The target is a YdeI/OmpD-associated family protein, or possibly one domain of it.

Target sequence: MKAYIHEAIEVEKAGLKVDVNKNIELNIPEELQKKFDEIPALKTAFEALTPGRQRAYTLYFSQAKQSKTRESRVEKYVQKILDGKGLKD

Starting nanobody, numbered sequentially along the chain: EVQLQASGGGLVQPGGSLRLSCAASGITVSDYAMSWYRQAPGKQREVVATISRNGKTNYQDSVEGRFTISRDMAKNTVYLQMNSLKPEDTAVYFCNAITSDGRILLYWGQGTQVTVSS

Folding the sequences together gives this model.
Amino acid sequence: MKAYIHEAIEVEKAGLKVDVNKNIELNIPEELQKKFDEIPALKTAFEALTPGRQRAYTLYFSQAKQSKTRESRVEKYVQKILDGKGLKD
Amino acid sequence: EVQLQASGGGLVQPGGSLRLSCAASGITVSDYAMSWYRQAPGKQREVVATISRNGKTNYQDSVEGRFTISRDMAKNTVYLQMNSLKPEDTAVYFCNAITSDGRILLYWGQGTQVTVSS
Repeated sequence: MKAYIHEAIEVEKAGLKVDVNKNIELNIPEELQKKFDEIPALKTAFEALTPGRQRAYTLYFSQAKQSKTRESRVEKYVQKILDGKGLKD
Repeated sequence: EVQLQASGGGLVQPGGSLRLSCAASGITVSDYAMSWYRQAPGKQREVVATISRNGKTNYQDSVEGRFTISRDMAKNTVYLQMNSLKPEDTAVYFCNAITSDGRILLYWGQGTQVTVSS
């Protein structure tokens, strides 16, 4: 019985560390994710941006409290993202 | 009226090459982000390459290094040079334009069939 408990504890520790690191990266707003589904080319271009540029866009889109405003912000920046440019470029 | 006509597909052996063409009328290709998509039987349509208005390119991971998207302004045409072709590249290929509001202009037509088989 003790060997099974020891193995379970080691697996949980390894999994927990990996999960914590992944949970910190990005919080993609629903409106941006929806646009990625509609325009797969946009997703490819966004993923090619530097992490700092990805964070800047995500924060800017998410700051709007209304979904309609978040959608409008995403639409305004589709072409700039496709051009490989950051929010302030 | 906007028309995008894809052509240049065919049957090719693994490791071979093809160049697809997308002749545009009704738009100027440099005013839009232009993309190539492909769809294999029973699969969802997927983007393989995009060229932005400013000429920046992006590729699906599985084709990067093998495919090159380009455009010829004098001919108002977008190309997809496909090298080192693999059986998994077998699909119907389509071109489209992404409008200023982020919609895709998918021009209807059959696309162009690419078949990679021994």

All the structures and binding outcomes here come from computation, and none has been measured.

Problem: Framing the starting design as the incumbent, what does p.Asn58Asp do? The binder's Asn58, in CDR2, grazes target Thr44, Ala45 and Ala48.

Solution: Predicted affinity falls sharply, and the mutant cannot be placed reliably. These small, neutral target residues probably offer nothing to offset a negative charge.

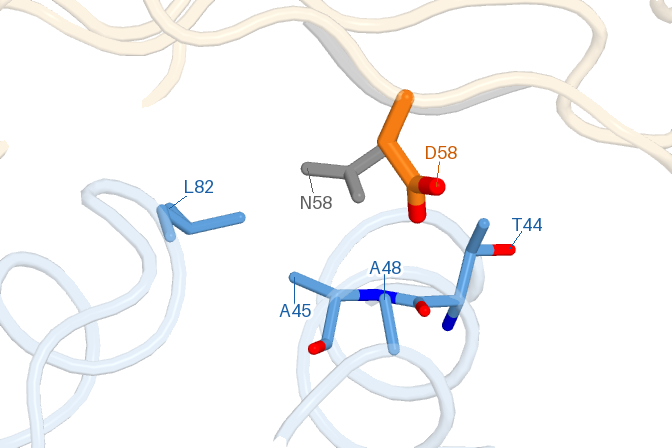
The p.Asn58Asp swap near Thr44, Ala45 and Ala48, with the old side chain gray, the new one orange and target residues blue. Throughout, dashed lines are the polar contacts of just the one model drawn; some don't hold up in repeat predictions, and the text doesn't count them.

Problem: What follows from combining p.Arg53Lys, p.Ile98Met and p.Asp101Asn? In CDR2, Arg53 rests against target Gln79 and forms a salt bridge with Asp83. In CDR3, Ile98 meets target Ile39 and Leu82, while Asp101 has no steady partner.

Solution: Computed binding goes down steeply, leaving the pose uncertain. The swaps look conservative, but two reshape contacting side chains, and none can be blamed individually.

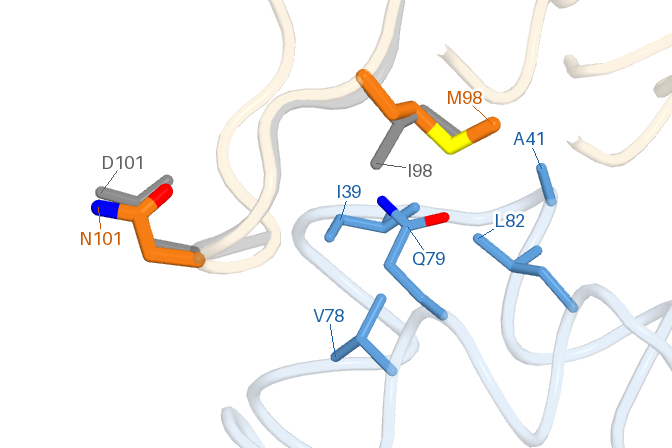
The p.Ile98Met and p.Asp101Asn swaps, with target Ile39, Gln79 and Leu82.

Problem: Binder Asp101 makes no lasting target contact. How does the hydrophobic swap p.Asp101Leu fare?

Solution: The mutant is predicted to bind more weakly and has no dependable placement. Contacts do not explain this, though aspartate may help shape CDR3.

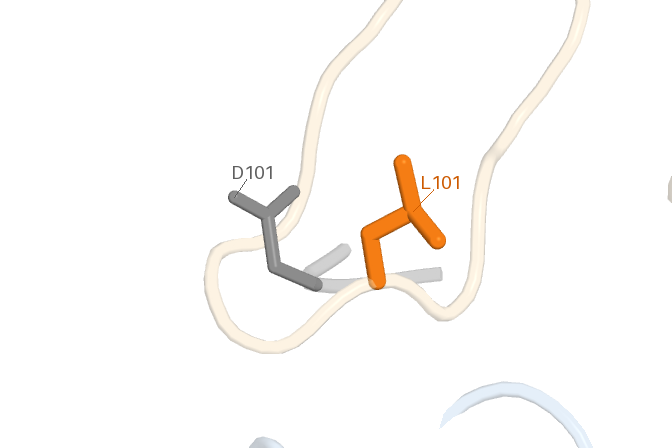
The p.Asp101Leu swap, with no target residue close enough to draw.

Problem: Ser52, in CDR2, lies against target Asp83. What happens with p.Ser52Ile?

Solution: The modelled interaction gets weaker, and its geometry becomes doubtful. A branched, nonpolar side chain may be a poor neighbour for the acidic Asp83.

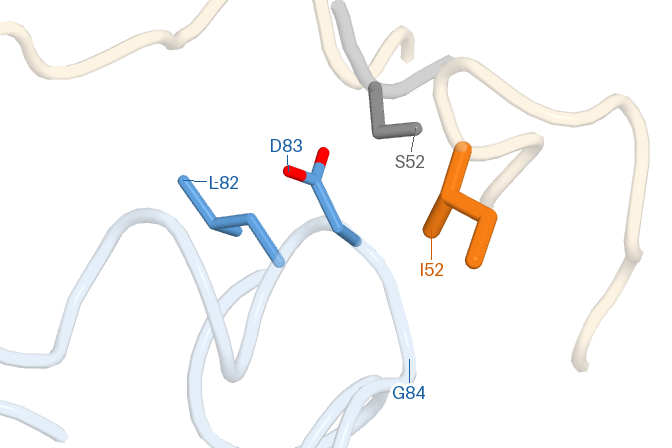
The p.Ser52Ile swap beside target Leu82, Asp83 and Gly84.

Problem: What about p.Asp101Val, which puts a smaller hydrophobic residue at the CDR3 position with no steady partner?

Solution: Predicted affinity falls, again without a settled pose. Valine and leucine together suggest that the loop prefers a polar residue here.

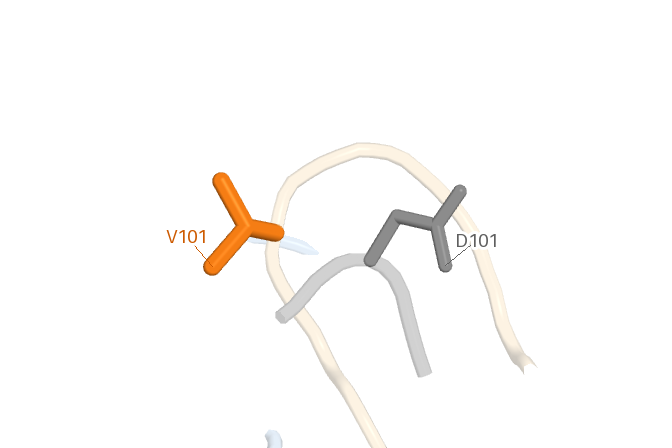
The p.Asp101Val swap, with no target residue within drawing range.

Problem: The binder's Ser35, in CDR1, just brushes target Ala41. What is the effect of p.Ser35Asp?

Solution: The mutant is predicted to bind far more weakly, and its position is unresolved. Aspartate may be too large here, or costly to shield from water beside an alanine.

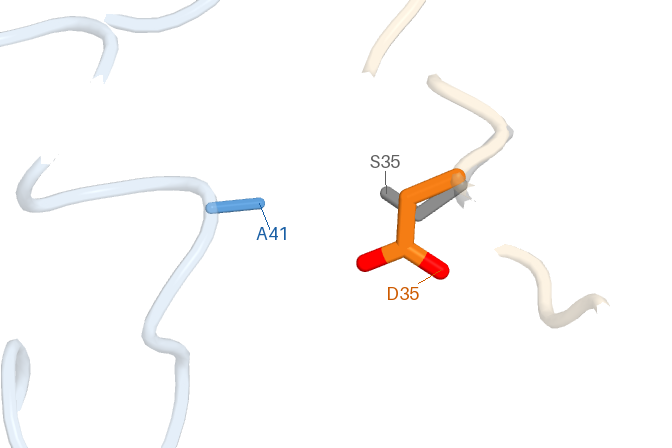
The p.Ser35Asp swap next to target Ala41.

Problem: Binder Arg53 contacts target Gln79 and pairs with Asp83. What does p.Arg53Asn do?

Solution: Computed binding holds about level, and the incumbent stays. Asn53 hydrogen-bonds to target Gln79, and binder Ser52 gains contact with target Leu82. These may compensate for the lost salt bridge.

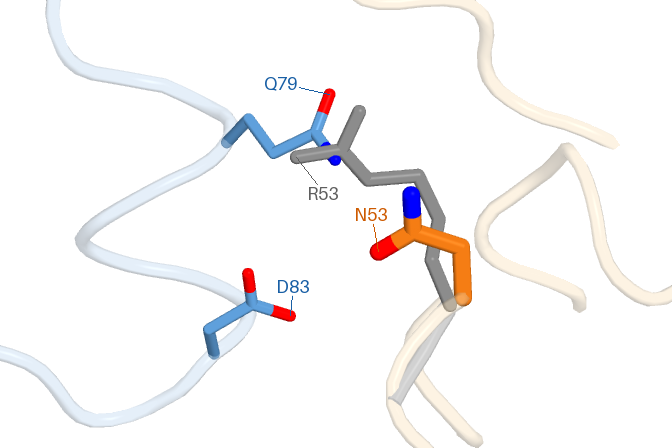
The p.Arg53Asn swap, with target Gln79 and Asp83.

Problem: Gly102, in CDR3, makes glancing contact with target Ile39. How does p.Gly102Glu compare?

Solution: Computed binding goes down, with no trustworthy pose. The loop may need glycine's backbone freedom, or the charge may sit badly near isoleucine.

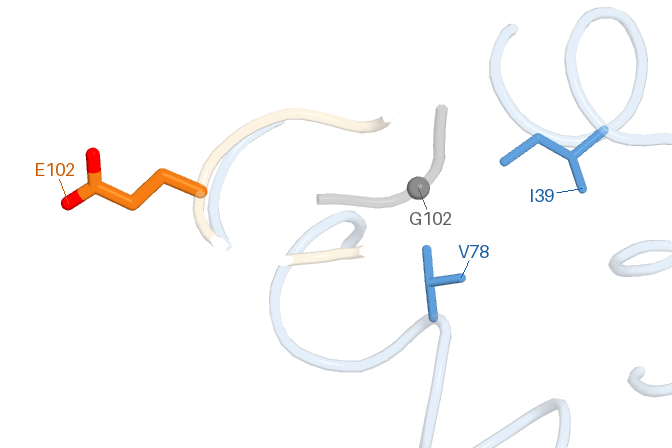
The p.Gly102Glu swap near target Ile39 and Val78.

Problem: What comes of p.Ser52Gly, p.Arg53Phe and p.Ile98Asn together? Binder Ser52 touches target Asp83, Arg53 engages Gln79 and Asp83, and Ile98 leans on Ile39 and Leu82.

Solution: The modelled interaction gets much weaker, and no clear arrangement emerges. The mutant removes polar groups from a polar site and adds one at a hydrophobic site, and either mismatch could contribute.

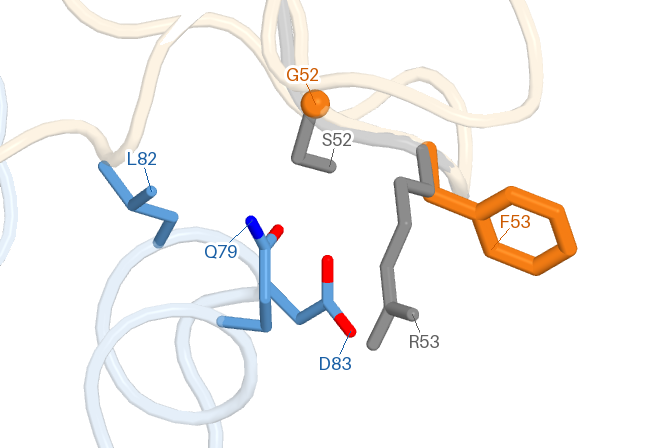
The p.Arg53Phe and p.Ser52Gly swaps, with target Gln79, Leu82 and Asp83.

Problem: How does the shorter acid of p.Gly102Asp fare, where the binder's glycine skims target Ile39?

Solution: Predicted affinity falls, and the placement is unreliable. Both acids behave alike, so length is probably less important than adding charge or losing glycine.

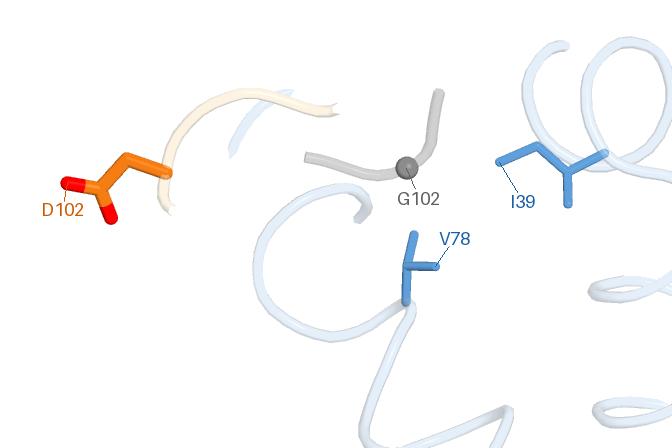
The p.Gly102Asp swap near target Ile39 and Val78.

Problem: Ala33, in CDR1, sits against target Leu82. What results from p.Ala33Phe?

Solution: Predicted affinity rises sharply, and this mutant becomes the incumbent. Phe33 reaches target Ala41 and Ala45 as well as Leu82, probably filling hydrophobic space that alanine leaves empty. Binder Tyr37 gains target Ala41 and binder Ile104 gains target Val78, while binder Ile98 loses target Ile39.

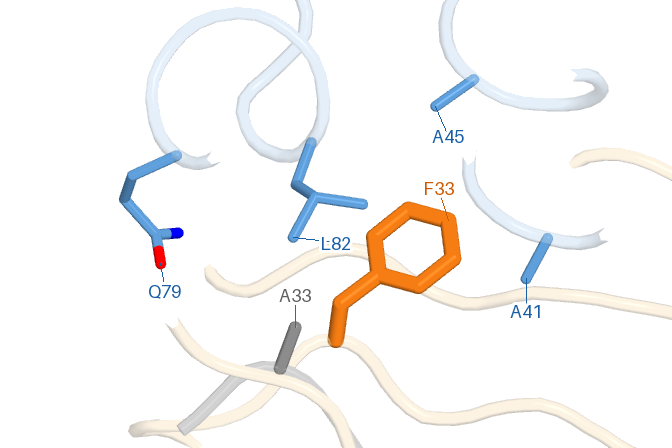
The p.Ala33Phe swap among target Ala41, Ala45 and Leu82.

Problem: With Phe33 in place, what does p.Ser35His do to a binder position that only grazes target Ala41?

Solution: Computed binding goes down heavily, and the pose is in doubt. Histidine and aspartate both outsize serine, which suggests little spare room here.

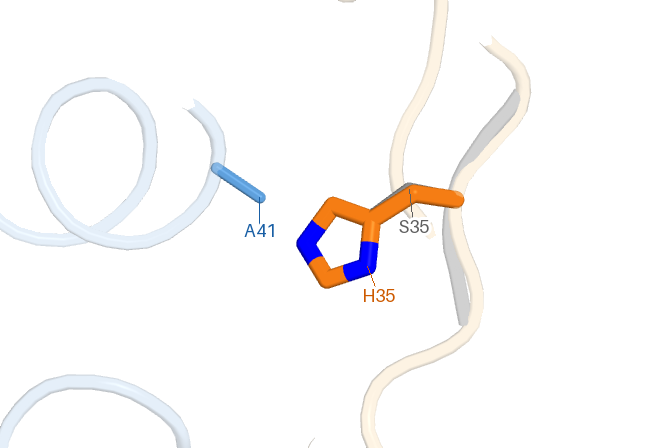
The p.Ser35His swap next to target Ala41.

Problem: Leu106, in CDR3, presses against target Ile39. What happens with p.Leu106Glu?

Solution: The mutant is predicted to bind more tightly and takes over as the incumbent. Glu106 keeps only a light touch on Ile39, so the contacts do not account for the gain.

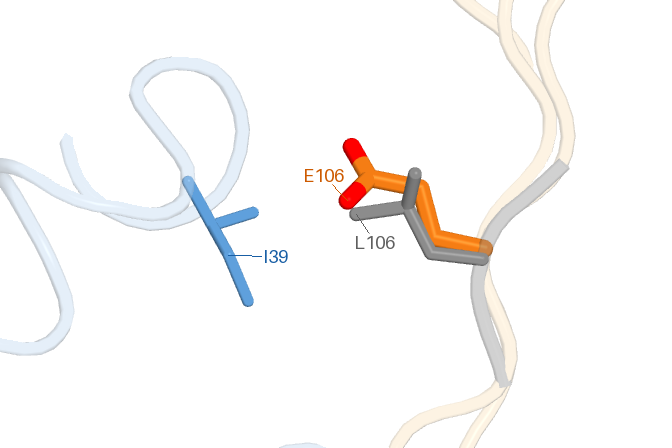
The p.Leu106Glu swap beside target Ile39.

Problem: How do p.Ser52Asn, p.Ile98Leu and p.Ser100Ala fare together? In the incumbent, Ser52 brushes target Leu82 and Ile98 rests on it. Ser100, in CDR3, touches target Val78 and hydrogen-bonds through its backbone to Gln79.

Solution: The modelled interaction gets stronger, and all three swaps carry forward. Asn52 hydrogen-bonds to the backbone of target Asp83, Leu98 spans Ile39 and Leu82, and Ala100 keeps serine's contacts while also nestling against Gln79. Binder Asn54 now bonds to the Asp83 backbone too, and binder Asp101 meets Gln79 with a backbone hydrogen bond, although binder Ile104 loses target Lys35. Closer packing and added hydrogen bonds plausibly help, but no single swap can take the credit.

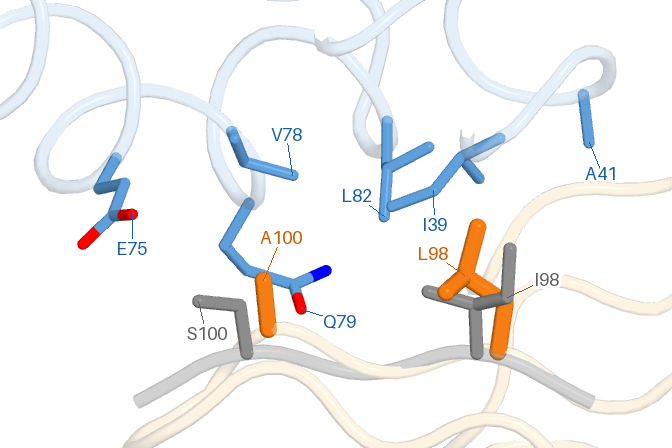
The p.Ser100Ala and p.Ile98Leu swaps, with target Ile39, Val78, Gln79 and Leu82.

Problem: Binder Phe33 covers target Ala41, Ala45 and Leu82. What does the larger ring of p.Phe33Trp do?

Solution: Predicted affinity falls a long way, and the mutant finds no convincing fit. Tryptophan probably overfills a space that accommodates phenylalanine.

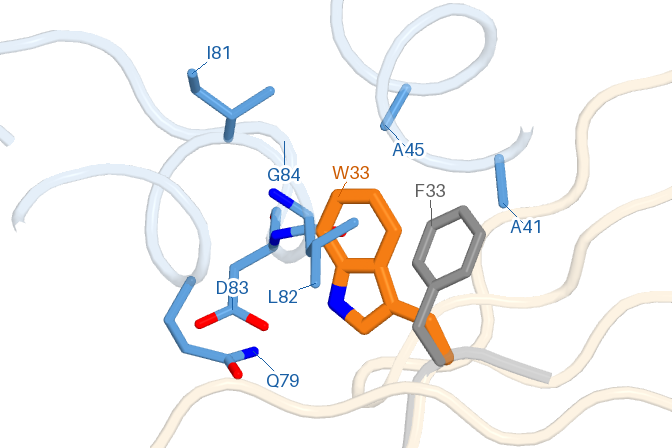
The p.Phe33Trp swap among target Ala41, Ala45 and Leu82.

Problem: What follows from p.Phe33Leu, p.Arg53Asn and p.Leu98Phe? Binder Phe33 contacts target Ala41, Ala45 and Leu82, Arg53 engages Gln79 and Asp83, and Leu98 meets Ile39 and Leu82.

Solution: This mutant is predicted to bind much more weakly, with an uncertain pose. Asn53 alone was neutral in the starting design, so suspicion falls on exchanging the ring and the leucine, though the effects are not separated.

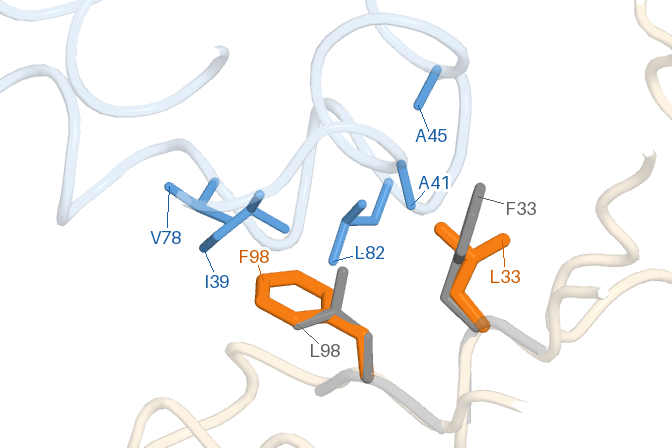
The p.Leu98Phe and p.Phe33Leu swaps, with target Ile39, Ala41, Ala45 and Leu82.

Problem: What about p.Phe33Ala, p.Leu98Ile and p.Glu106Asp? Binder Phe33 lies on target Ala41, Ala45 and Leu82, Leu98 on Ile39 and Leu82, and Glu106 lightly touches Glu38 and Ile39.

Solution: Computed binding goes down steeply, and no reliable pose remains. Losing Phe33 is a likely contributor, given its earlier effect alone, but the other swaps may matter too.

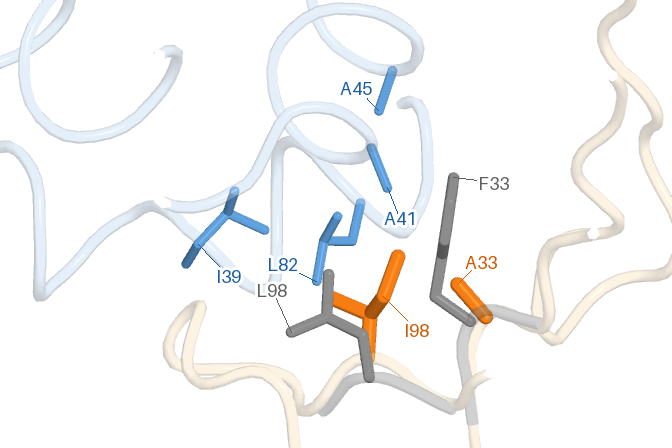
The p.Leu98Ile and p.Phe33Ala swaps, with target Ile39, Ala41, Ala45 and Leu82.

The best design carries p.Ala33Phe, p.Ser52Asn, p.Ile98Leu, p.Ser100Ala and p.Leu106Glu. It has a confidently modelled interface and is predicted to bind far more tightly than the start.

Final sequence: EVQLQASGGGLVQPGGSLRLSCAASGITVSDYFMSWYRQAPGKQREVVATINRNGKTNYQDSVEGRFTISRDMAKNTVYLQMNSLKPEDTAVYFCNALTADGRILEYWGQGTQVTVSS

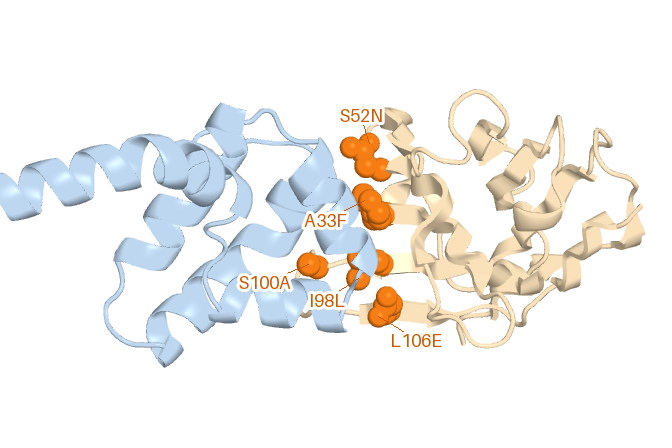
The final complex, with the target pale blue, the binder pale orange and the changed side chains as orange spheres.

For this target, the predictions favor a closely fitted cover over the hydrophobic patch of Ile39, Ala41, Ala45 and Leu82. Phenylalanine at binder position 33 has the clearest support, accompanied by leucine at 98 and isoleucine at 104. Framework Tyr37 and Val47 extend the cover to target Pro40, and Tyr37 also hydrogen-bonds to the backbone of target Ala41.

Target Gln79 and Asp83 call for polar partners. Binder Asn52 and Asn54 bond to the Asp83 backbone, while Arg53 supplies a salt bridge, which asparagine could forgo in the starting design. Binder Thr99 and the backbone of Ala100 and Asp101 hydrogen-bond to Gln79. At binder position 106, glutamate is favored over leucine for reasons that remain unclear.

On the binder, the predictions argue against tryptophan at 33, side chains larger than serine at 35, isoleucine at 52, acids at 58 or 102, and hydrophobic replacements at 101.